An arginine, set in a loop between two phenylalanines, marks the binding site on the DUF7734 domain-containing protein of Synechococcus elongatus. The binder is a nanobody. All structures and outcomes here come from computation, and none is measured in the laboratory.

Target: MTLPIHQLEQYSLRHRDWVLRVLAEDQGKAVELLVFRGFSSSLTQPTDFDPDVPVLPASATIQSVQRFRSPYNAEQPLAPPQTWADFAAALEAE

Starting nanobody: QVQLVESGGGLVQPGRSLRLSCAASGYDFDDKLLAWYRQAPGKQRELVASIEDESRIVYADSVKGRFTISRDNGKNTVYLQMNSLKPEDTAVYYCNVEHSRYWGQGTQVTVSS

Backbone model:
């Protein structure tokens, strides 16, 4: 089974001018990521994040995904946030 | 190993200028989207300016006409010229490449009388 974050990374390769903002939870802690052109990066306290560790571990739960145009600007989304369930269903339709 | 080093920050009076630099090692900036972000205390990191090539430059509304982003691929460096600085520009400034996880430690800009 492909992890949800890897599915989003593949999706971002098909839409190279989009940045995906991902809200997730890992062990009760909120995590915010940007996914762009096949890669994920953390928005939360990046100076403490070990670059050799996956940005989002398999234990984390993705809560929502929101599309933006590159360059990322939080004030200019392309669409409202979607739950992971709704976003995953949309991925299968493409 | 990729390293990004921001420099050029400082304490200045309103209306003055600073020029920020960000040099990379272990990563070639050529043909990459480069950006400056800033983060004030208690706020989220926000876009200041981005450049992919000379025809694809974006500025935040709050800095248009005052800040200029540029790049020198031969020096693997991106610059931010900041003119007419205001107290609202006080923040730590970070450079970033391709919205990647690679960030430097940032450079502090403080605008105060």
């Amino acid at each position: 089974m492909t992890l949800p974050i890897h599915q989003l990374e593949q999706y971002s390769l098909r839409h190279r001018d989009w940045v995906l903002r991902v809200l997730a939870e890992d062990q009760g802690k909120a995590v915010e990521l940007l996914v762009f052109r096949g890669f994920s990066s953390s928005l939360t306290q990046p100076t403490d994040f070990d670059p050799d560790v996956p940005v989002l571990p398999a234990s984390a739960t993705i809560q929502s995904v929101q599309r933006f145009r590159s360059p990322y600007n939080a004030e200019q989304p392309l669409a409202p946030p979607q739950t992971w369930a709704d976003f995953a269903a949309a991925l299968e339709a493409e | 190993q990729v390293q990004l080093v921001e420099s050029g920050g400082g304490l200045v009076q309103p209306g003055r200028s600073l020029r920020l630099s960000c040099a990379a090692s272990g990563y070639d900036f050529d043909d990459k989207l480069l950006a400056w972000y800033r983060q004030a205390p208690g706020k989220q990191r926000e876009l200041v300016a981005s450049i992919e090539d000379e025809s694809r430059i974006v500025y935040a509304d709050s800095v248009k006409g005052r800040f200029t982003i540029s790049r020198d691929n031969g020096k693997n460096t991106v610059y931010l010229q900041m003119n007419s600085l205001k107290p609202e520009d006080t923040a730590v400034y970070y450079c970033n490449v391709e919205h990647s996880r690679y960030w430097g430690q940032g450079t502090q800009v403080t605008v105060s009388s």

Numbering is sequential along each chain rather than by antibody convention. Every replacement is made in the binder, and each variant is built on and compared with the current lead, initially the starting design.

## Variant 1

Replacing serine 50 with glutamate in CDR2 is predicted to stabilize the complex greatly, and this variant becomes the current lead. Serine rests against target Pro71; the longer glutamate also reaches target Tyr72 and hydrogen-bonds to its backbone. The pose shifts too: binder Leu33 gains target Phe36 and Pro71, while binder Leu47 and His99 leave Pro71. The benefit may owe as much to this rearrangement as to the new bond.

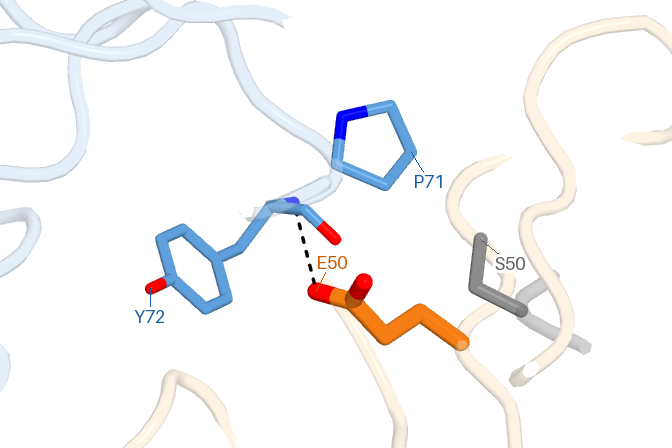
Serine 50 to glutamate beside Pro71 and Tyr72, with the old side chain gray, the new one orange and target residues blue. Throughout, dashed lines are the polar contacts of just the one model drawn; some don't hold up in repeat predictions, and the text doesn't count them.

## Variant 2

With glutamate 98 changed to aspartate in CDR3, the modelled interface deteriorates, so the change is dropped. Both acids lie against target Phe36 and Phe39, but only glutamate forms a salt bridge with target Arg37. Aspartate, one carbon shorter, probably carries its charge without reaching that partner.

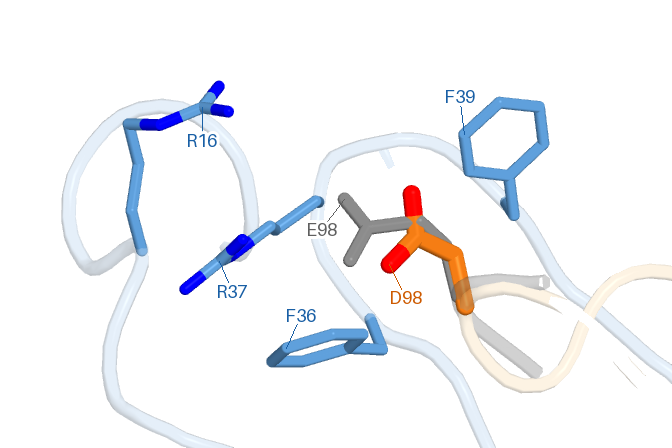
Glutamate 98 to aspartate, with target Phe36, Arg37 and Phe39.

## Variant 3

Glutamate 98 to isoleucine is computed to be strongly unfavorable and is discarded. The binder no longer settles into a reliable position. Although the neighboring target phenylalanines might seem to invite a hydrophobic residue, this branched, nonpolar side chain may fit poorly so near target Arg37.

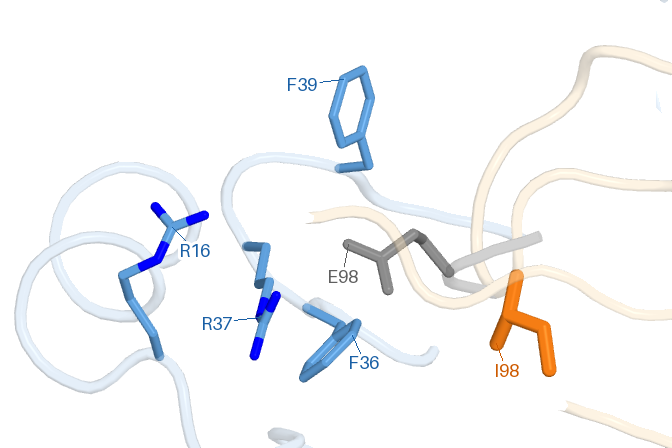
Glutamate 98 to isoleucine, near target Phe36, Arg37 and Phe39.

## Variant 4

Changing valine 58 to threonine in CDR2 makes the nanobody less likely to bind, by the model, and valine stays. Valine touches target Pro71 and Asn73, whereas threonine keeps only Asn73. Binder Leu33 also loses Pro71, and binder Glu52 loses a hydrogen bond to target Ser70, despite gains elsewhere. Threonine plausibly retains valine's bulk while offering the proline less nonpolar surface.

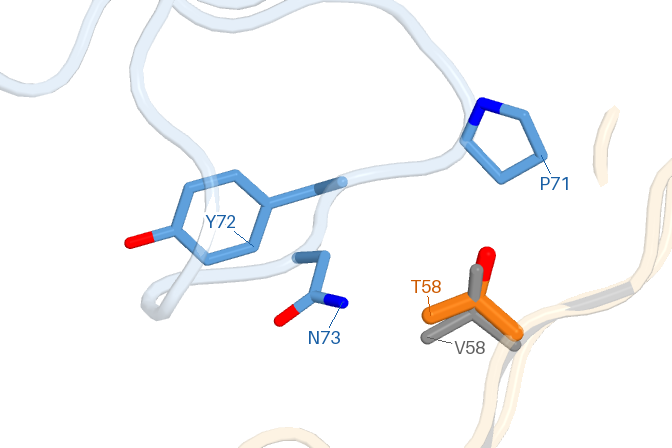
Valine 58 to threonine, beside target Pro71, Tyr72 and Asn73.

## Variant 5

Glutamate 98 to tyrosine is predicted to be very harmful and is not kept. The salt bridge to target Arg37 cannot form, and no dependable binding geometry emerges. The ring may be too large for the space beside target Phe36 and Phe39.

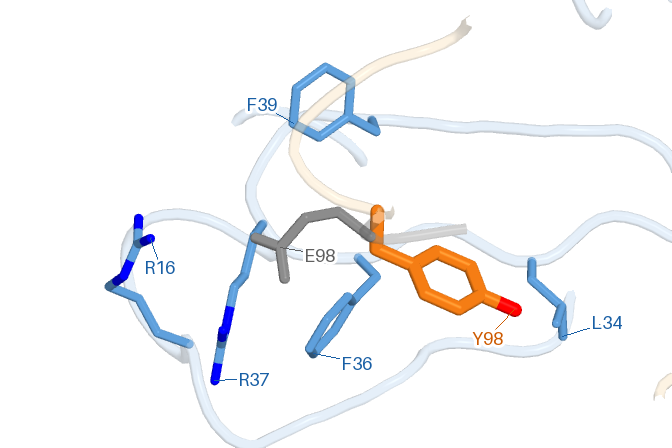
Glutamate 98 to tyrosine, laid onto the earlier pose near target Phe36, Arg37 and Phe39.

## Variant 6

When valine 58 becomes glycine, the modelled interface improves markedly, giving a new lead. Glycine only grazes target Pro71 and gives up Asn73, but binder Asp61 now hydrogen-bonds to that asparagine, and binder Arg56 forms a salt bridge with target Asp17. The Leu33 and Glu52 contacts lost with threonine disappear here too, so those losses do not decide the outcome. Removing the side chain may let the binder seat itself better against this loop.

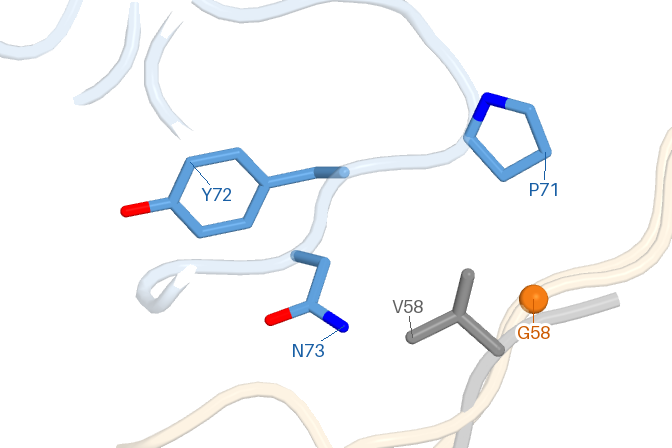
Valine 58 to glycine, facing target Pro71, Tyr72 and Asn73.

## Variant 7

Leucine 33 to phenylalanine, in CDR1, is predicted to destabilize the complex severely, and leucine is retained. Leucine lies against target Phe36; with the larger, stiffer ring, the binder's placement becomes uncertain. Crowding is a plausible cause.

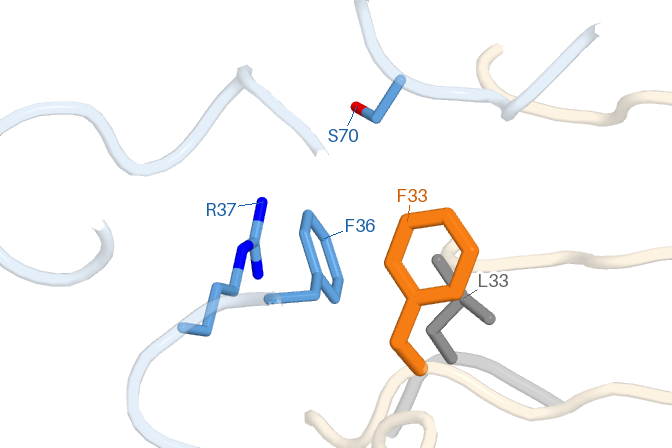
Leucine 33 to phenylalanine, near target Phe36, Arg37 and Ser70.

## Variant 8

Replacing histidine 99 with tryptophan in CDR3 leaves the nanobody far less likely to bind, by the model, so the lead stands. Histidine contacts target Phe36, and its backbone hydrogen-bonds to target Ser41. Tryptophan yields no trustworthy arrangement, perhaps because its double ring pushes that backbone out of place.

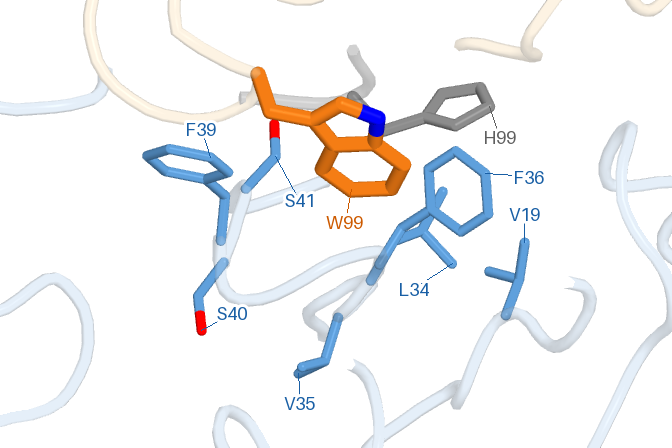
Histidine 99 to tryptophan, among target Val19, Phe36, Phe39 and Ser41.

## Variant 9

Glutamate 52 to glutamine, in CDR2, is computed to be highly unfavorable and is rejected. The salt bridge to target Arg37 becomes a hydrogen bond, and binder Arg56 loses target Asp17. Binder Glu98, whose own bridge to Arg37 is absent in the current lead, regains it without rescuing the variant. Because glutamine has nearly glutamate's shape, the charge at position 52 appears to matter.

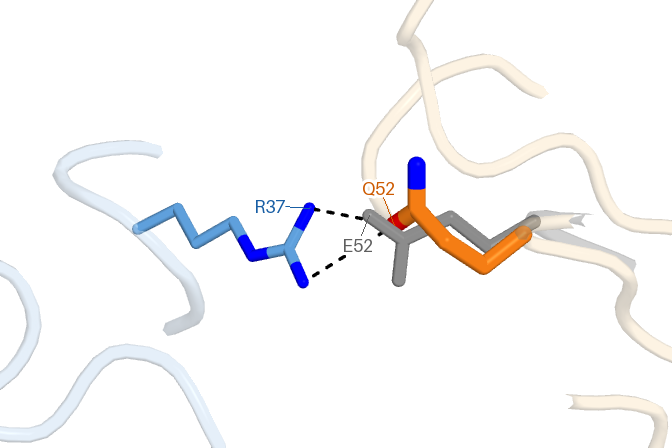
Glutamate 52 to glutamine, opposite target Arg37.

## Variant 10

Together, glutamate 52 to aspartate, tyrosine 59 to phenylalanine and serine 100 to proline are predicted to be very harmful, and none is kept. The original residues respectively pair with target Arg37, brush Asn73 and touch Phe39. The variant cannot be placed with confidence. A shorter acid or a proline-constrained CDR3 could be responsible, but the effects are inseparable.

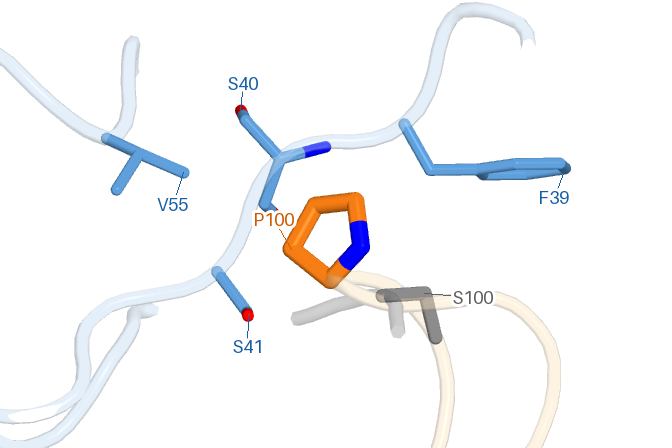
Serine 100 to proline, laid onto the earlier pose near target Phe39, Ser40 and Ser41.

## Variant 11

With arginine 56 to threonine, isoleucine 57 to leucine and glutamate 98 to phenylalanine, the modelled interface deteriorates sharply, and the set is discarded. No reliable complex forms. Threonine removes a like charge near target Arg37 but cannot form the salt bridge to Asp17, while Ile57 had only skimmed target Pro71. Phenylalanine echoes the earlier bulky replacements at 98, though it cannot be singled out.

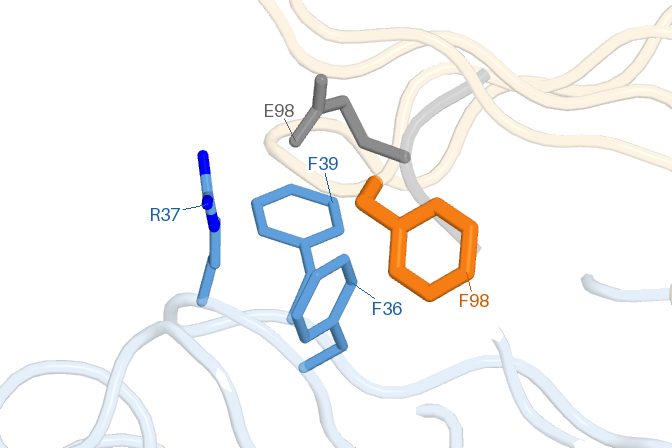
Glutamate 98 to phenylalanine, with target Phe36, Arg37 and Phe39.

## Variant 12

Aspartate 28 to threonine, glutamate 50 back to serine and glutamate 98 to asparagine are jointly predicted to be helpful, and all three enter the lead. Position 28, in CDR1, has no lasting target contact either way. Serine gives up the hydrogen bond to target Tyr72, showing that it is dispensable here, and binder Arg56 again loses target Asp17. Asparagine preserves the contact with target Phe39, where glutamate already lacked its salt bridge. These contacts do not explain the gain, although shedding three negative charges may suit an acidic target.

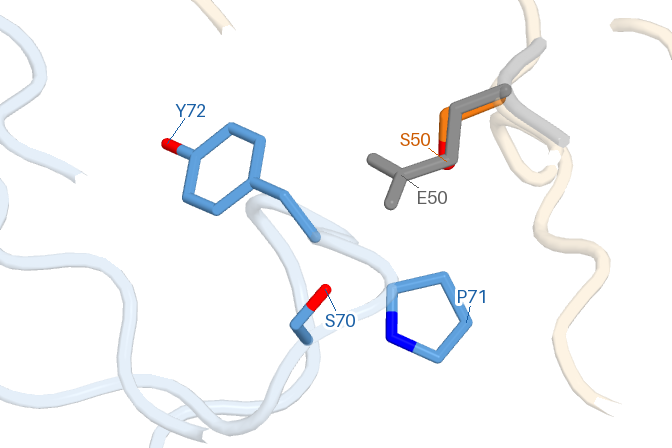
Glutamate 50 to serine, beside target Ser70, Pro71 and Tyr72.

## Variant 13

The combination of glutamate 52 to leucine, glycine 58 to leucine and asparagine 98 to leucine is computed to be strongly unfavorable and is dropped. The binding mode becomes uncertain. The leucines remove the charge facing target Arg37, restore bulk near Pro71 and put a nonpolar group beside Phe39, any of which might contribute.

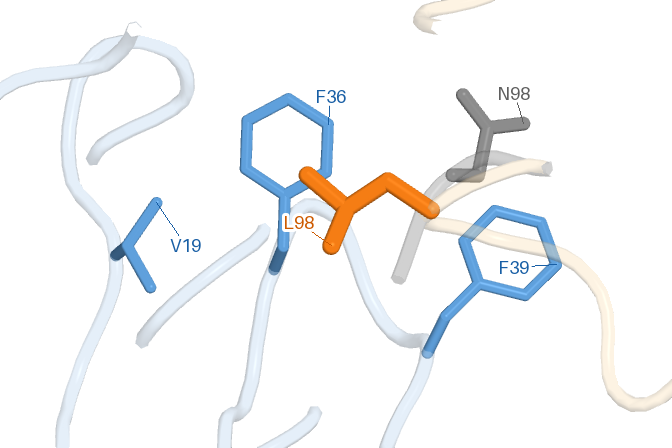
Asparagine 98 to leucine, laid onto the earlier pose near target Val19, Phe36 and Phe39.

## Variant 14

Tyrosine 102 to leucine, in CDR3, is predicted to be harmless but brings no clear gain, so tyrosine stays. Leucine loses the contact with target Phe49, as does binder Gln1, and the backbone of binder Arg101 loses its hydrogen bond to target Thr47. These contacts seem expendable.

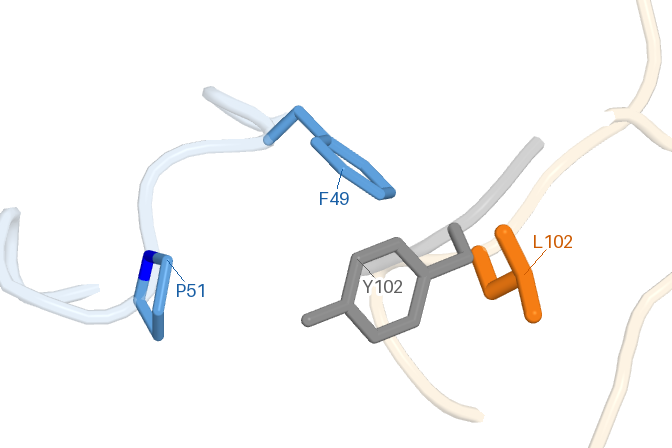
Tyrosine 102 to leucine, near target Phe49 and Pro51.

## Variant 15

Changing arginine 101 to methionine in CDR3 is predicted to destabilize the complex greatly, and arginine is kept. Its side chain hydrogen-bonds to the backbones of target Asp48, Asp50 and Val53 and lies against Phe49, Pro51 and Val55, while its own backbone bonds to target Ser40 and Thr47. Methionine is also long but lacks the guanidinium donors, which probably explains why the binder finds no settled position.

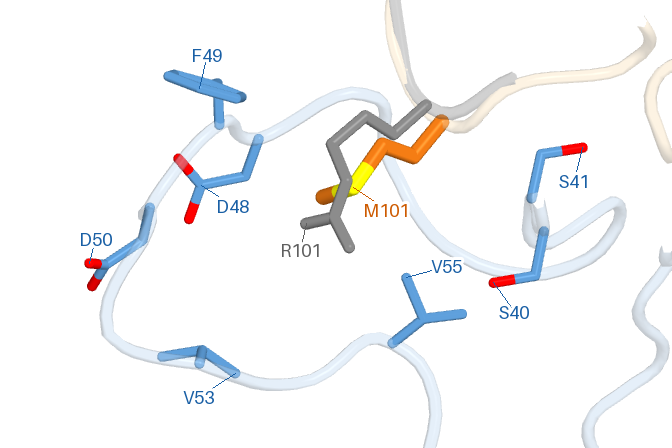
Arginine 101 to methionine, among target Ser40, Asp48, Phe49, Asp50 and Val53.

## Variant 16

Combining tyrosine 59 to leucine, serine 100 to lysine and arginine 101 to methionine makes binding far less likely, by the model, and the lead is unchanged. The original residues respectively graze target Asn73, touch Phe39 and grip the loop around Asp50. Again no credible pose results. Methionine alone suffices for that, so little is learned about the other replacements.

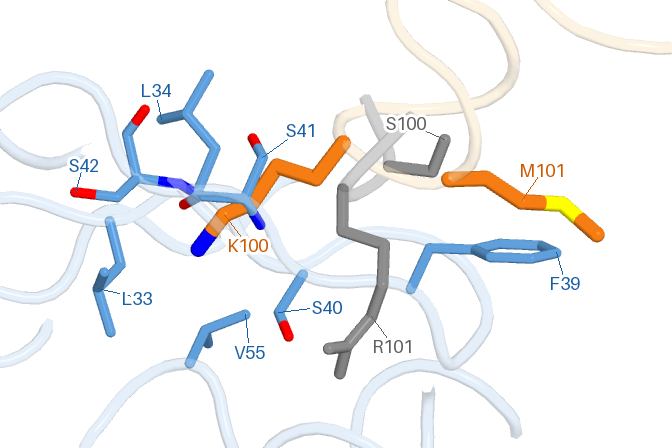
Serine 100 to lysine and arginine 101 to methionine, laid onto the earlier pose near target Phe39, Ser40 and Val55.

## The final design

Variant 12 is the best overall, with a confidently modelled interface and a much better predicted prospect of binding than the start. It differs from the starting nanobody at Thr28, Gly58 and Asn98.

Final nanobody: QVQLVESGGGLVQPGRSLRLSCAASGYTFDDKLLAWYRQAPGKQRELVASIEDESRIGYADSVKGRFTISRDNGKNTVYLQMNSLKPEDTAVYYCNVNHSRYWGQGTQVTVSS

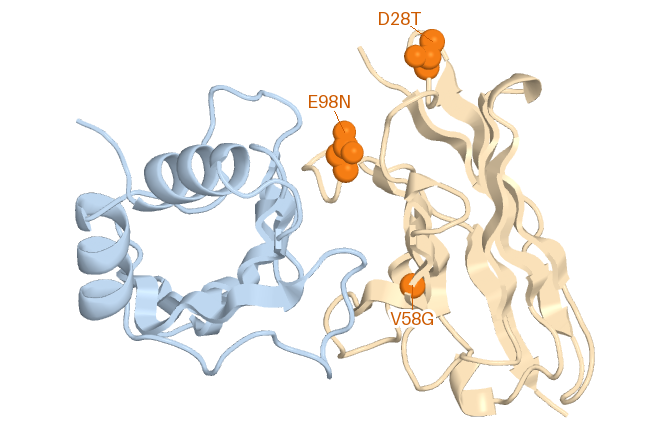
The final complex, with the target pale blue, the binder pale orange and side chains that differ from the start as orange spheres.

The predictions favor two charged anchors on the binder: Arg101, donating hydrogen bonds to the target backbone around Asp48 to Val53, and Glu52, pairing with target Arg37. Against target Phe36, they favor binder Leu33 and His99 over larger rings. Binder position 98, beside target Phe39, does best with a polar residue, glutamate or, in the final combination, asparagine. Position 58, by target Pro71, does best as glycine. Binder position 102 tolerates leucine, and the best choice at 50 appears to depend on the other replacements. The predictions argue against neutralizing either anchor and against aspartate or large hydrophobic residues at 98.